# Side-chain swaps in a minibinder against a bacterial rhodanese domain-containing protein

Target, a bacterial rhodanese domain-containing protein: MSNFLFVLSKDDNEALTRCCQFAKIAHSKGHHVDMFFIDGGVAWANKKRDFDTKTVTGDCPNDYLPYIVENEIKIGICTPCAKNRNMDEAKFFSNMQLDGGPHLIDMATEAKVFNF

Starting minibinder, 67 residues: LKHIIRRLHRILEAIEDAAIEATLEVAEELKKMGYGEEGEELAKRTIRAIHQIVREIRKILKKIAHN

The predicted pose of the binder on its target:
């Protein structure tokens, strides 16, 4: 069992799709998984967005994101990033919580980190 | 069992959405009464509590799915 941390920094559909895909794979292999959205990535903290747009490989965020939500894989949402983008906490998925850089670094100290 | 658990997740999502919508309606009524800041703070706290309850229920569903 290892700790994995998947960090999403881009408002980009393919980046979200890969981030969620590998978070699902790591969790399904029995590893501990945390996720964190920073910068443009916080735009995906909105359950009203489109998660069905397919990537060039034919998959989409909704192929993986329901697994992440249903298994309560935590997603930290960068507070200043979300504030500056007027993100609405009412539109977060239940596994999403406002969080900050100190906690991100604490998790990264104990984890294998992937950035998207 | 697997399809039953997925239906329970869908029901839980519908309940969560309804509870959040009701919370926002209460906050809007408080704003109309001149208690906008109080309504906004109550909505934030209530939404966070709703998310926490949903997370706890999903933990139970996860345990049932493994039996």
């Amino acid at each position: 069992m290892s700790n994995f941390l998947f960090v999403l920094s881009k408002d980009d559909n393919e980046a979200l799709t890969r981030c969620c895909q590998f978070a699902k794979i790591a969790h399904s292999k029995g590893h501990h998984v945390d996720m964190f959205f920073i910068d443009g990535g916080v735009a995906w903290a909105n359950k009203k967005r489109d998660f069905d747009t397919k990537t060039v490989t034919g998959d989409c965020p909704n192929d993986y994101l329901p697994y992440i939500v249903e298994n309560e894989i935590k997603i930290g949402i960068c507070t200043p990033c979300a504030k500056n983008r007027n993100m609405d906490e009412a539109k977060f998925f239940s596994n999403m919580q406002l969080d900050g850089g100190p906690h991100l670094i604490d998790m990264a100290t104990e984890a294998k980190v992937f950035n998207f | 069992l697997k399809h039953i658990i997925r239906r329970l997740h869908r029901i839980l999502e519908a309940i969560e959405d309804a509870a959040i919508e009701a919370t926002l309606e209460v906050a809007e009524e408080l704003k109309k009464m001149g208690y906008g800041e109080e309504g906004e703070e109550l909505a934030k706290r209530t939404i966070r509590a709703i998310h926490q309850i949903v997370r706890e229920i999903r933990k139970i569903l996860k345990k049932i799915a493994h039996n």

The site combined charged side chains with a small nonpolar patch. On the binder's first helix, His9 lay against target Glu70, Asp17 formed a salt bridge with target Lys47, and Leu24 touched target Ala90. The second helix ran across the target's Glu89, Ala90, Phe92 and Ser94 and on to its Val69, Glu70 and Glu72.

All structures and outcomes here were computed predictions, and none was tested by experiment.

## 1. Histidine 9 to asparagine, glutamate 16 to leucine

Within the binder, swapping histidine 9 to asparagine and glutamate 16 to leucine greatly decreased predicted affinity. His9 had rested on target Glu70, and Glu16 had grazed target Lys47 and Ser94. The variant could not be placed reliably, so its contacts were unknown. Shortening the first residue or removing the second's charge could have been responsible. The starting sequence remained the working design.

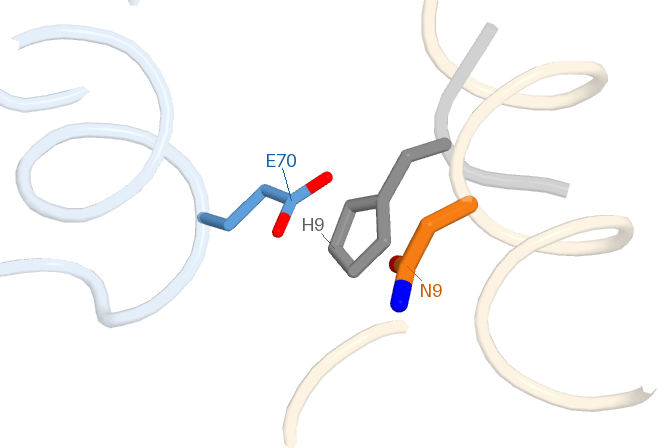
Histidine 9 to asparagine beside target Glu70, with the old side chain gray, the new one orange and the target blue. Dashes in these pictures mark polar contacts in a single prediction; the text counts only contacts that most of the models share.

## 2. Arginine 55 to tyrosine

Arginine 55 to tyrosine seemed to leave modelled affinity far lower. On the second helix, Arg55 had lain against target Ser94 and hydrogen-bonded to its backbone. Tyrosine's placement was uncertain, but a rigid ring probably could not reproduce a bond made by a long, flexible donor. The swap was dropped.

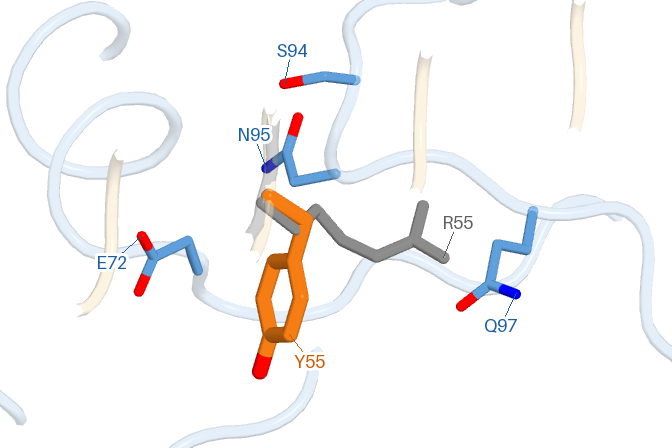
Arginine 55 to tyrosine, overlaid on the earlier pose, near target Glu72, Ser94 and Gln97.

## 3. Arginine 58 to histidine

Scoring arginine 58 to histidine suggested much poorer predicted binding. Arg58 had stretched over target Val69, Glu70 and Glu72, an acidic patch suited to a positive side chain. No dependable complex emerged with histidine, which, being shorter and mostly neutral, may have lacked both reach and charge. Arginine stayed.

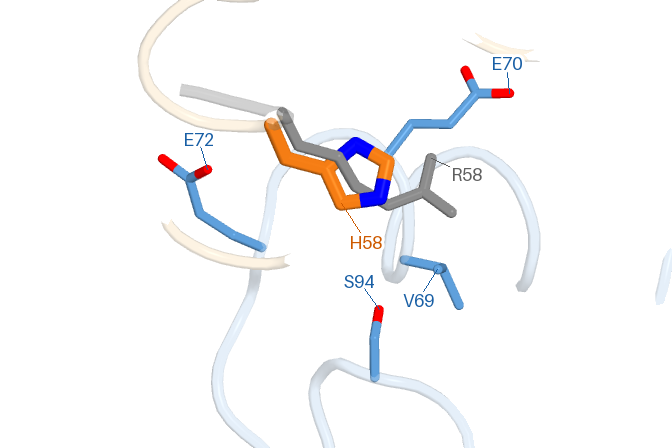
Arginine 58 to histidine beside target Val69, Glu70 and Glu72.

## 4. Arginine 58 to tyrosine

The swap of arginine 58 to tyrosine sharply decreased computed affinity and was discarded. Tyrosine offered more surface than histidine for covering target Val69, yet the binder again had no clear position. Together, these steps suggested that aromatic bulk could not replace a flexible cation beside the target's glutamates.

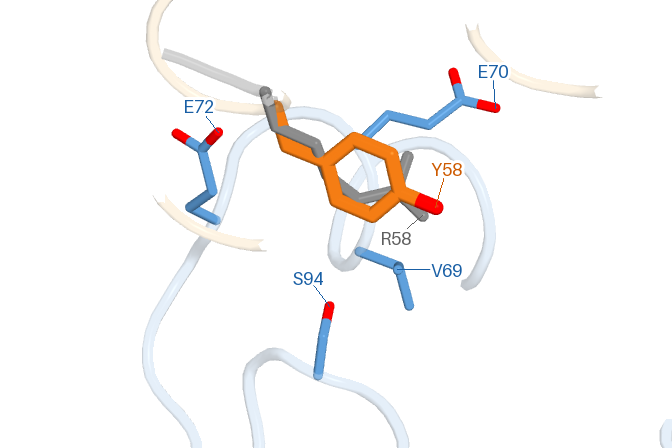
Arginine 58 to tyrosine, overlaid on the earlier pose, with target Val69, Glu70 and Glu72.

## 5. Histidine 9 to phenylalanine, glutamate 16 to aspartate

Histidine 9 to phenylalanine with glutamate 16 to aspartate appeared to leave expected affinity far lower. Phenylalanine removed the polar ring nitrogens near target Glu70, while aspartate kept its charge but had less reach toward target Lys47. With the new contacts unresolved, neither swap could be singled out, and both were dropped.

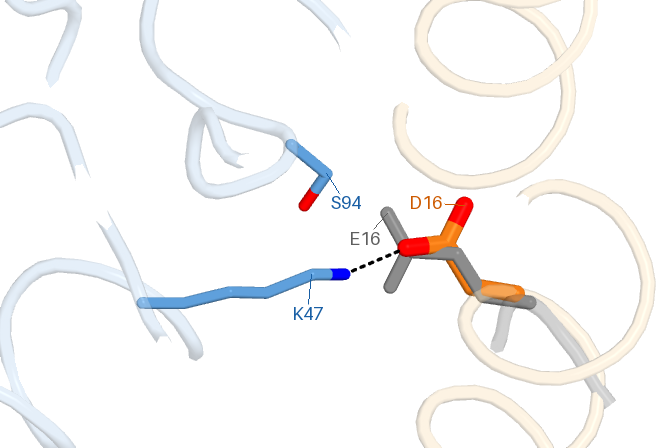
Glutamate 16 to aspartate near target Lys47 and Ser94.

## 6. Leucine 24 to phenylalanine

The prediction for leucine 24 to phenylalanine pointed to much poorer binding. Leu24 had made a nonpolar contact with target Ala90. The variant gave no trustworthy arrangement, perhaps because a broad ring did not fit where the branched leucine had. Leucine was retained.

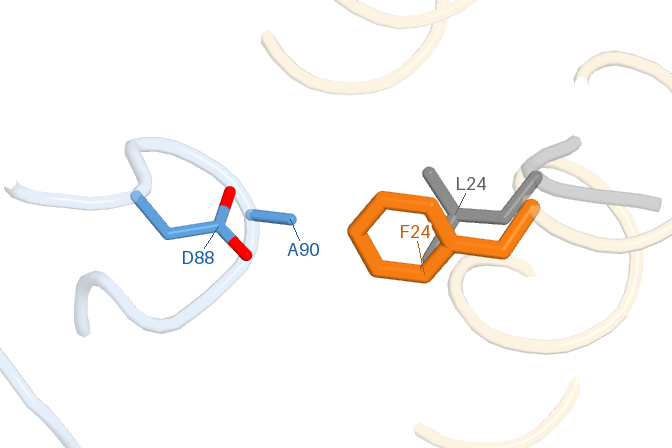
Leucine 24 to phenylalanine near target Asp88 and Ala90.

## 7. Arginine 55 to glutamine

Changing arginine 55 to glutamine greatly decreased predicted affinity and left the binder's position in doubt. Glutamine can donate hydrogen bonds, but it is shorter and uncharged. As with tyrosine, a donor alone seemed insufficient at the backbone of target Ser94, and the working design kept Arg55.

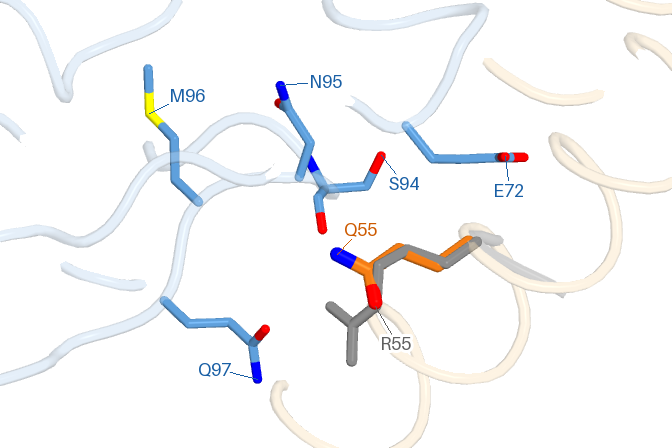
Arginine 55 to glutamine, overlaid on the earlier pose, near target Glu72, Ser94 and Gln97.

## 8. Isoleucine 47 to methionine

Isoleucine 47 to methionine seemed to leave computed affinity much lower and was set aside. From the second helix, Ile47 had pressed against target Ala90. Methionine's contacts could not be established. Since both residues are hydrophobic, isoleucine's compact, branched shape may have mattered.

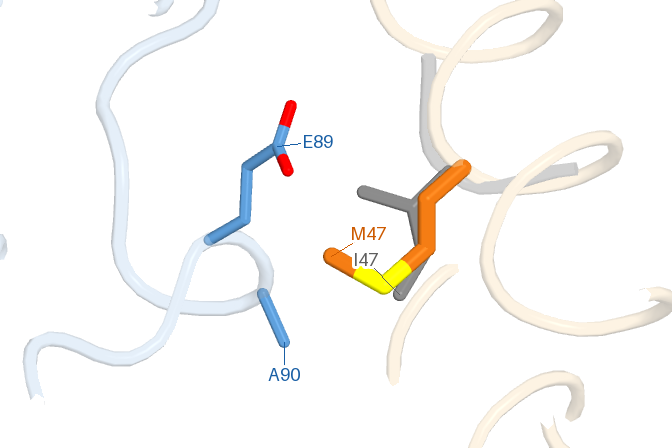
Isoleucine 47 to methionine, overlaid on the earlier pose, beside target Glu89 and Ala90.

## 9. Isoleucine 20 to phenylalanine, leucine 24 to alanine

Scoring isoleucine 20 to phenylalanine with leucine 24 to alanine suggested far poorer modelled binding. Ile20 had brushed target Lys47 and Ala90, one helical turn from binder Leu24. No credible complex resulted. Crowding at position 20 or lost contact with target Ala90 at position 24 could have explained this, and neither swap was kept.

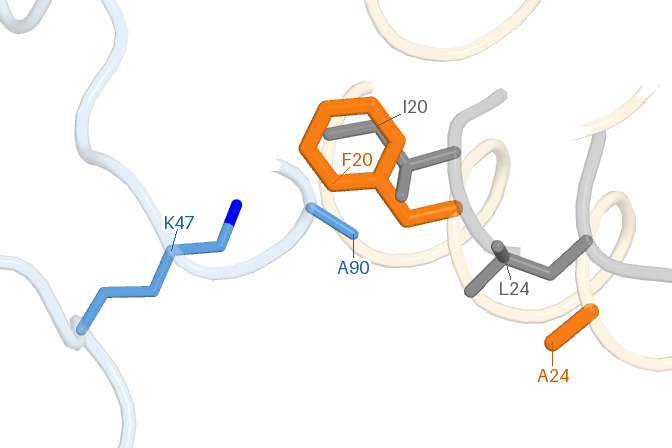
Isoleucine 20 to phenylalanine and leucine 24 to alanine near target Lys47 and Ala90.

## 10. Valine 26 to alanine, methionine 33 to alanine

Within the binder, valine 26 to alanine with methionine 33 to alanine increased predicted affinity. Neither first-helix position touched the target consistently, before or after, so contacts did not explain the gain. Alanine favors helices and might have steadied the fold, though the swaps were never separated. Both entered the working design.

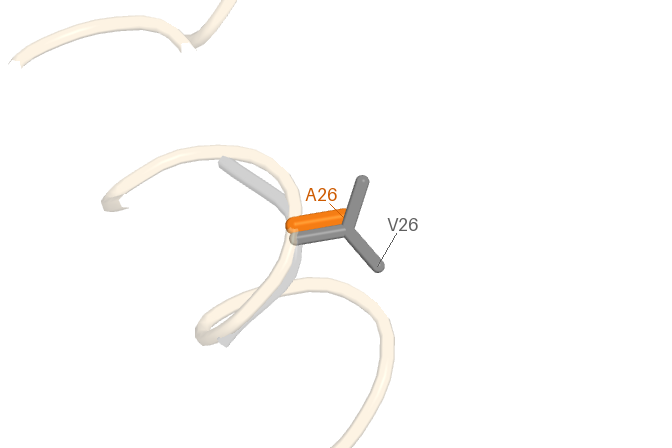
Valine 26 to alanine, with no target residue close enough to draw.

## 11. Isoleucine 20 to valine, histidine 51 to proline

Isoleucine 20 to valine with histidine 51 to proline appeared to leave expected affinity far below the new working design's. His51 had nestled against target loop residues Phe92 and Ser94, whereas the variant had no settled placement. Proline in mid-helix was the likelier culprit, since it breaks backbone hydrogen bonding, but trimming Ile20 may have contributed. Both were dropped.

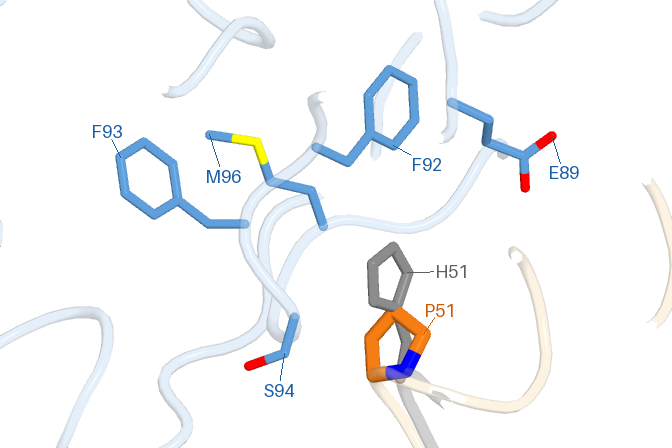
Histidine 51 to proline, overlaid on the earlier pose, near target Phe92, Phe93 and Ser94.

## 12. Arginine 48 to methionine

The prediction for arginine 48 to methionine indicated much poorer binding. Arg48 had lain along target Glu89 and formed a salt bridge with it. Methionine's contacts were uncertain, but it kept a long chain without the charge, which implicated the lost ion pair. Arginine remained.

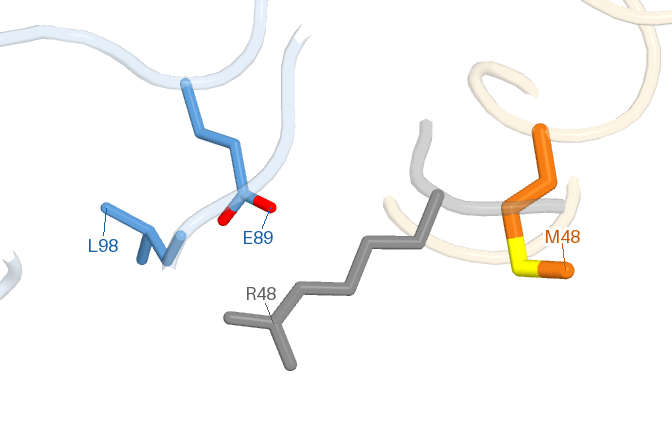
Arginine 48 to methionine near target Glu89 and Leu98.

## 13. Arginine 48 to tryptophan, histidine 51 to arginine

Swapping arginine 48 to tryptophan and histidine 51 to arginine steeply decreased computed affinity, with no reliable bound structure. Tryptophan, like methionine, could not form the salt bridge to target Glu89. Arginine may also have fitted target Phe92 and Ser94 less well than histidine's compact ring. The pair was discarded.

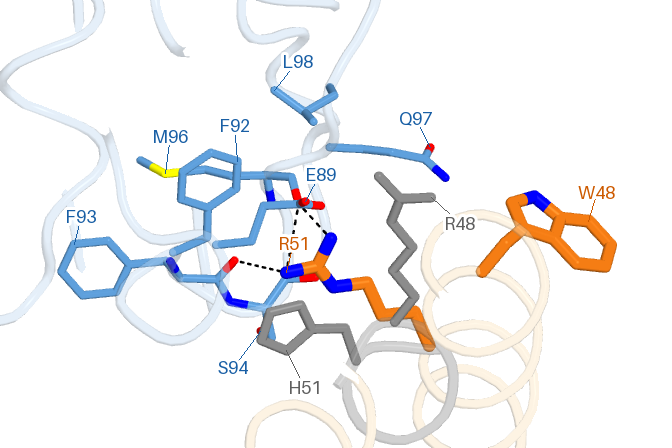
Arginine 48 to tryptophan and histidine 51 to arginine near target Glu89, Phe92 and Ser94.

## 14. Isoleucine 20 to leucine, arginine 58 to tyrosine

Isoleucine 20 to leucine with arginine 58 to tyrosine seemed to leave modelled affinity far lower. In the working design, Arg58 still covered the acidic patch and now also hydrogen-bonded to the backbone of target Val69. The variant could not be positioned convincingly and was dropped. Tyrosine alone had been costly in step 4, so little could be learned about leucine.

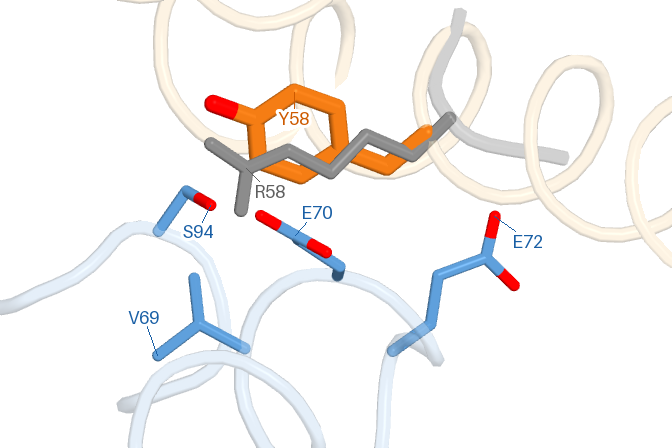
Arginine 58 to tyrosine, overlaid on the earlier pose, beside target Val69, Glu70 and Glu72.

## 15. Isoleucine 20 to phenylalanine, lysine 62 to tyrosine

Scoring isoleucine 20 to phenylalanine with lysine 62 to tyrosine suggested much poorer predicted binding. Ile20 had only skimmed target Lys47 and Ala90, as Lys62 had target His27 and Asn71. Such light contacts explained little, and the new ones were unresolved. Phe20 had also featured in step 9, hinting at crowding, but was never tried alone. Neither swap was kept.

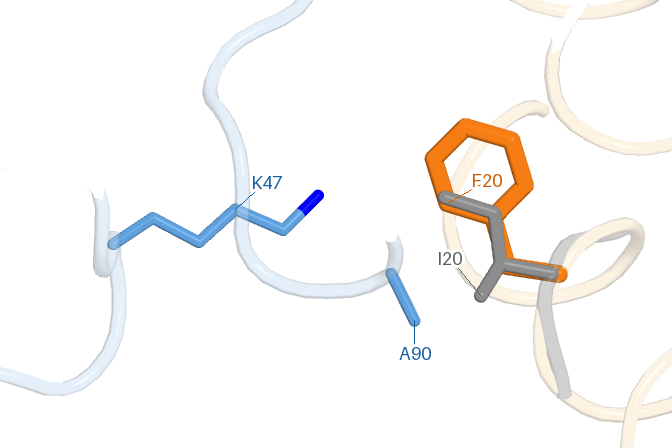
Isoleucine 20 to phenylalanine, overlaid on the earlier pose, near target Lys47 and Ala90.

## 16. Aspartate 17 to threonine, isoleucine 47 to alanine

Together, aspartate 17 to threonine and isoleucine 47 to alanine greatly decreased expected affinity. One removed the charge paired with target Lys47, and the other removed most of the side chain covering target Ala90. Either loss might have left the complex as ill-defined as it was, and the working design stood.

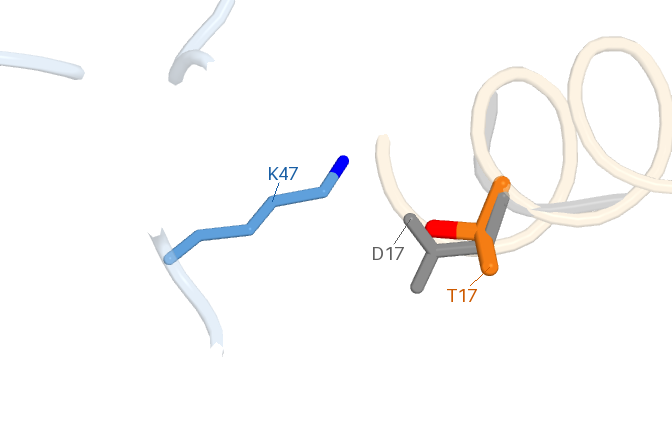
Aspartate 17 to threonine, overlaid on the earlier pose, beside target Lys47.

## 17. Alanine 43 to arginine

Alanine 43 to arginine appeared to leave predicted affinity higher. Ala43, on the second helix, had made no lasting target contact, whereas arginine reached target Asp88 and formed a salt bridge. Binder Arg48 stopped lying closely against target Glu89 but kept its salt bridge there. The added ion pair plausibly outweighed that loss, and Arg43 joined the working design.

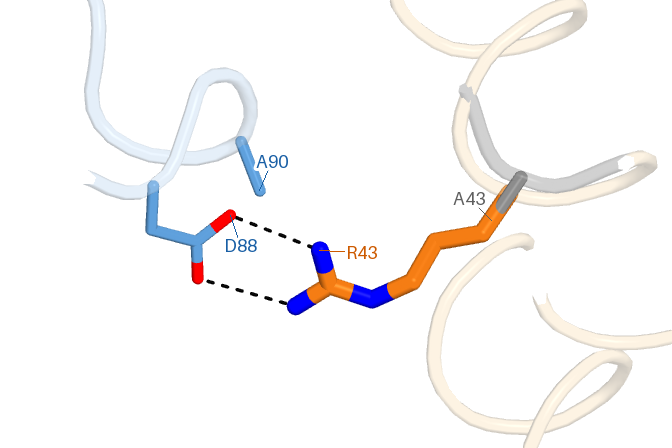
Alanine 43 to arginine near target Asp88 and Ala90.

## 18. Aspartate 17 to glutamate, isoleucine 47 to methionine

The prediction for aspartate 17 to glutamate with isoleucine 47 to methionine suggested far poorer binding. Asp17 had paired with target Lys47, and Ile47 by now touched both target Glu89 and Ala90. The variant's placement was unreliable. Methionine alone had been damaging in step 8, so the effect of the longer acid remained open. Both swaps were dropped.

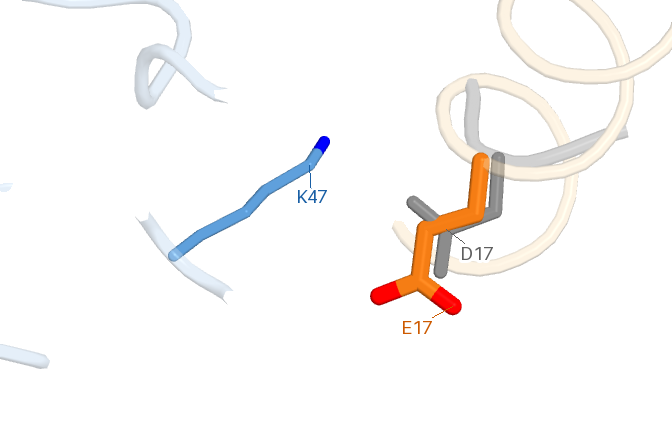
Aspartate 17 to glutamate, overlaid on the earlier pose, beside target Lys47.

## The final design

The best design overall came from step 17: LKHIIRRLHRILEAIEDAAIEATLEAAEELKKAGYGEEGEELRKRTIRAIHQIVREIRKILKKIAHN

It carried valine 26 to alanine, methionine 33 to alanine and alanine 43 to arginine. Its predicted binding was far better than the start's, and its interface was modelled with confidence.

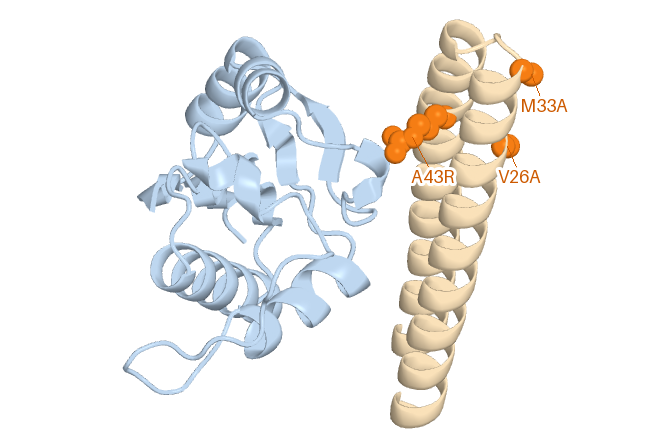
The final complex, with the target pale blue, the binder pale orange and side chains that differ from the start as orange spheres.

## What the target wanted from a binder

The predictions favored long, positive side chains along the binder's second helix: Arg43 for target Asp88, Arg48 for target Glu89, Arg55 for the backbone of target Ser94, and Arg58 for target Glu70 and Glu72. Between them, they favored branched Ile47 over target Ala90. The final design also kept small, nonpolar Val54 against target Ser94, and His51, which hydrogen-bonded to the backbone of target Phe92, though neither was tested alone.

On the first helix, the favored design set two acids, Glu16 and Asp17, against target Lys47, while His9 and Arg10 met target Glu70. Binder Glu13 lay near that same glutamate, a possible repulsion that went untested. Away from the interface, Ala26 and Ala33 were favored as a pair.

The predictions argued against neutral replacements for the arginines at binder positions 48, 55 and 58, phenylalanine at 24 and methionine at 47, and less directly against proline within the second helix. They favored keeping the existing contacts and adding a complementary charge at the edge of the site.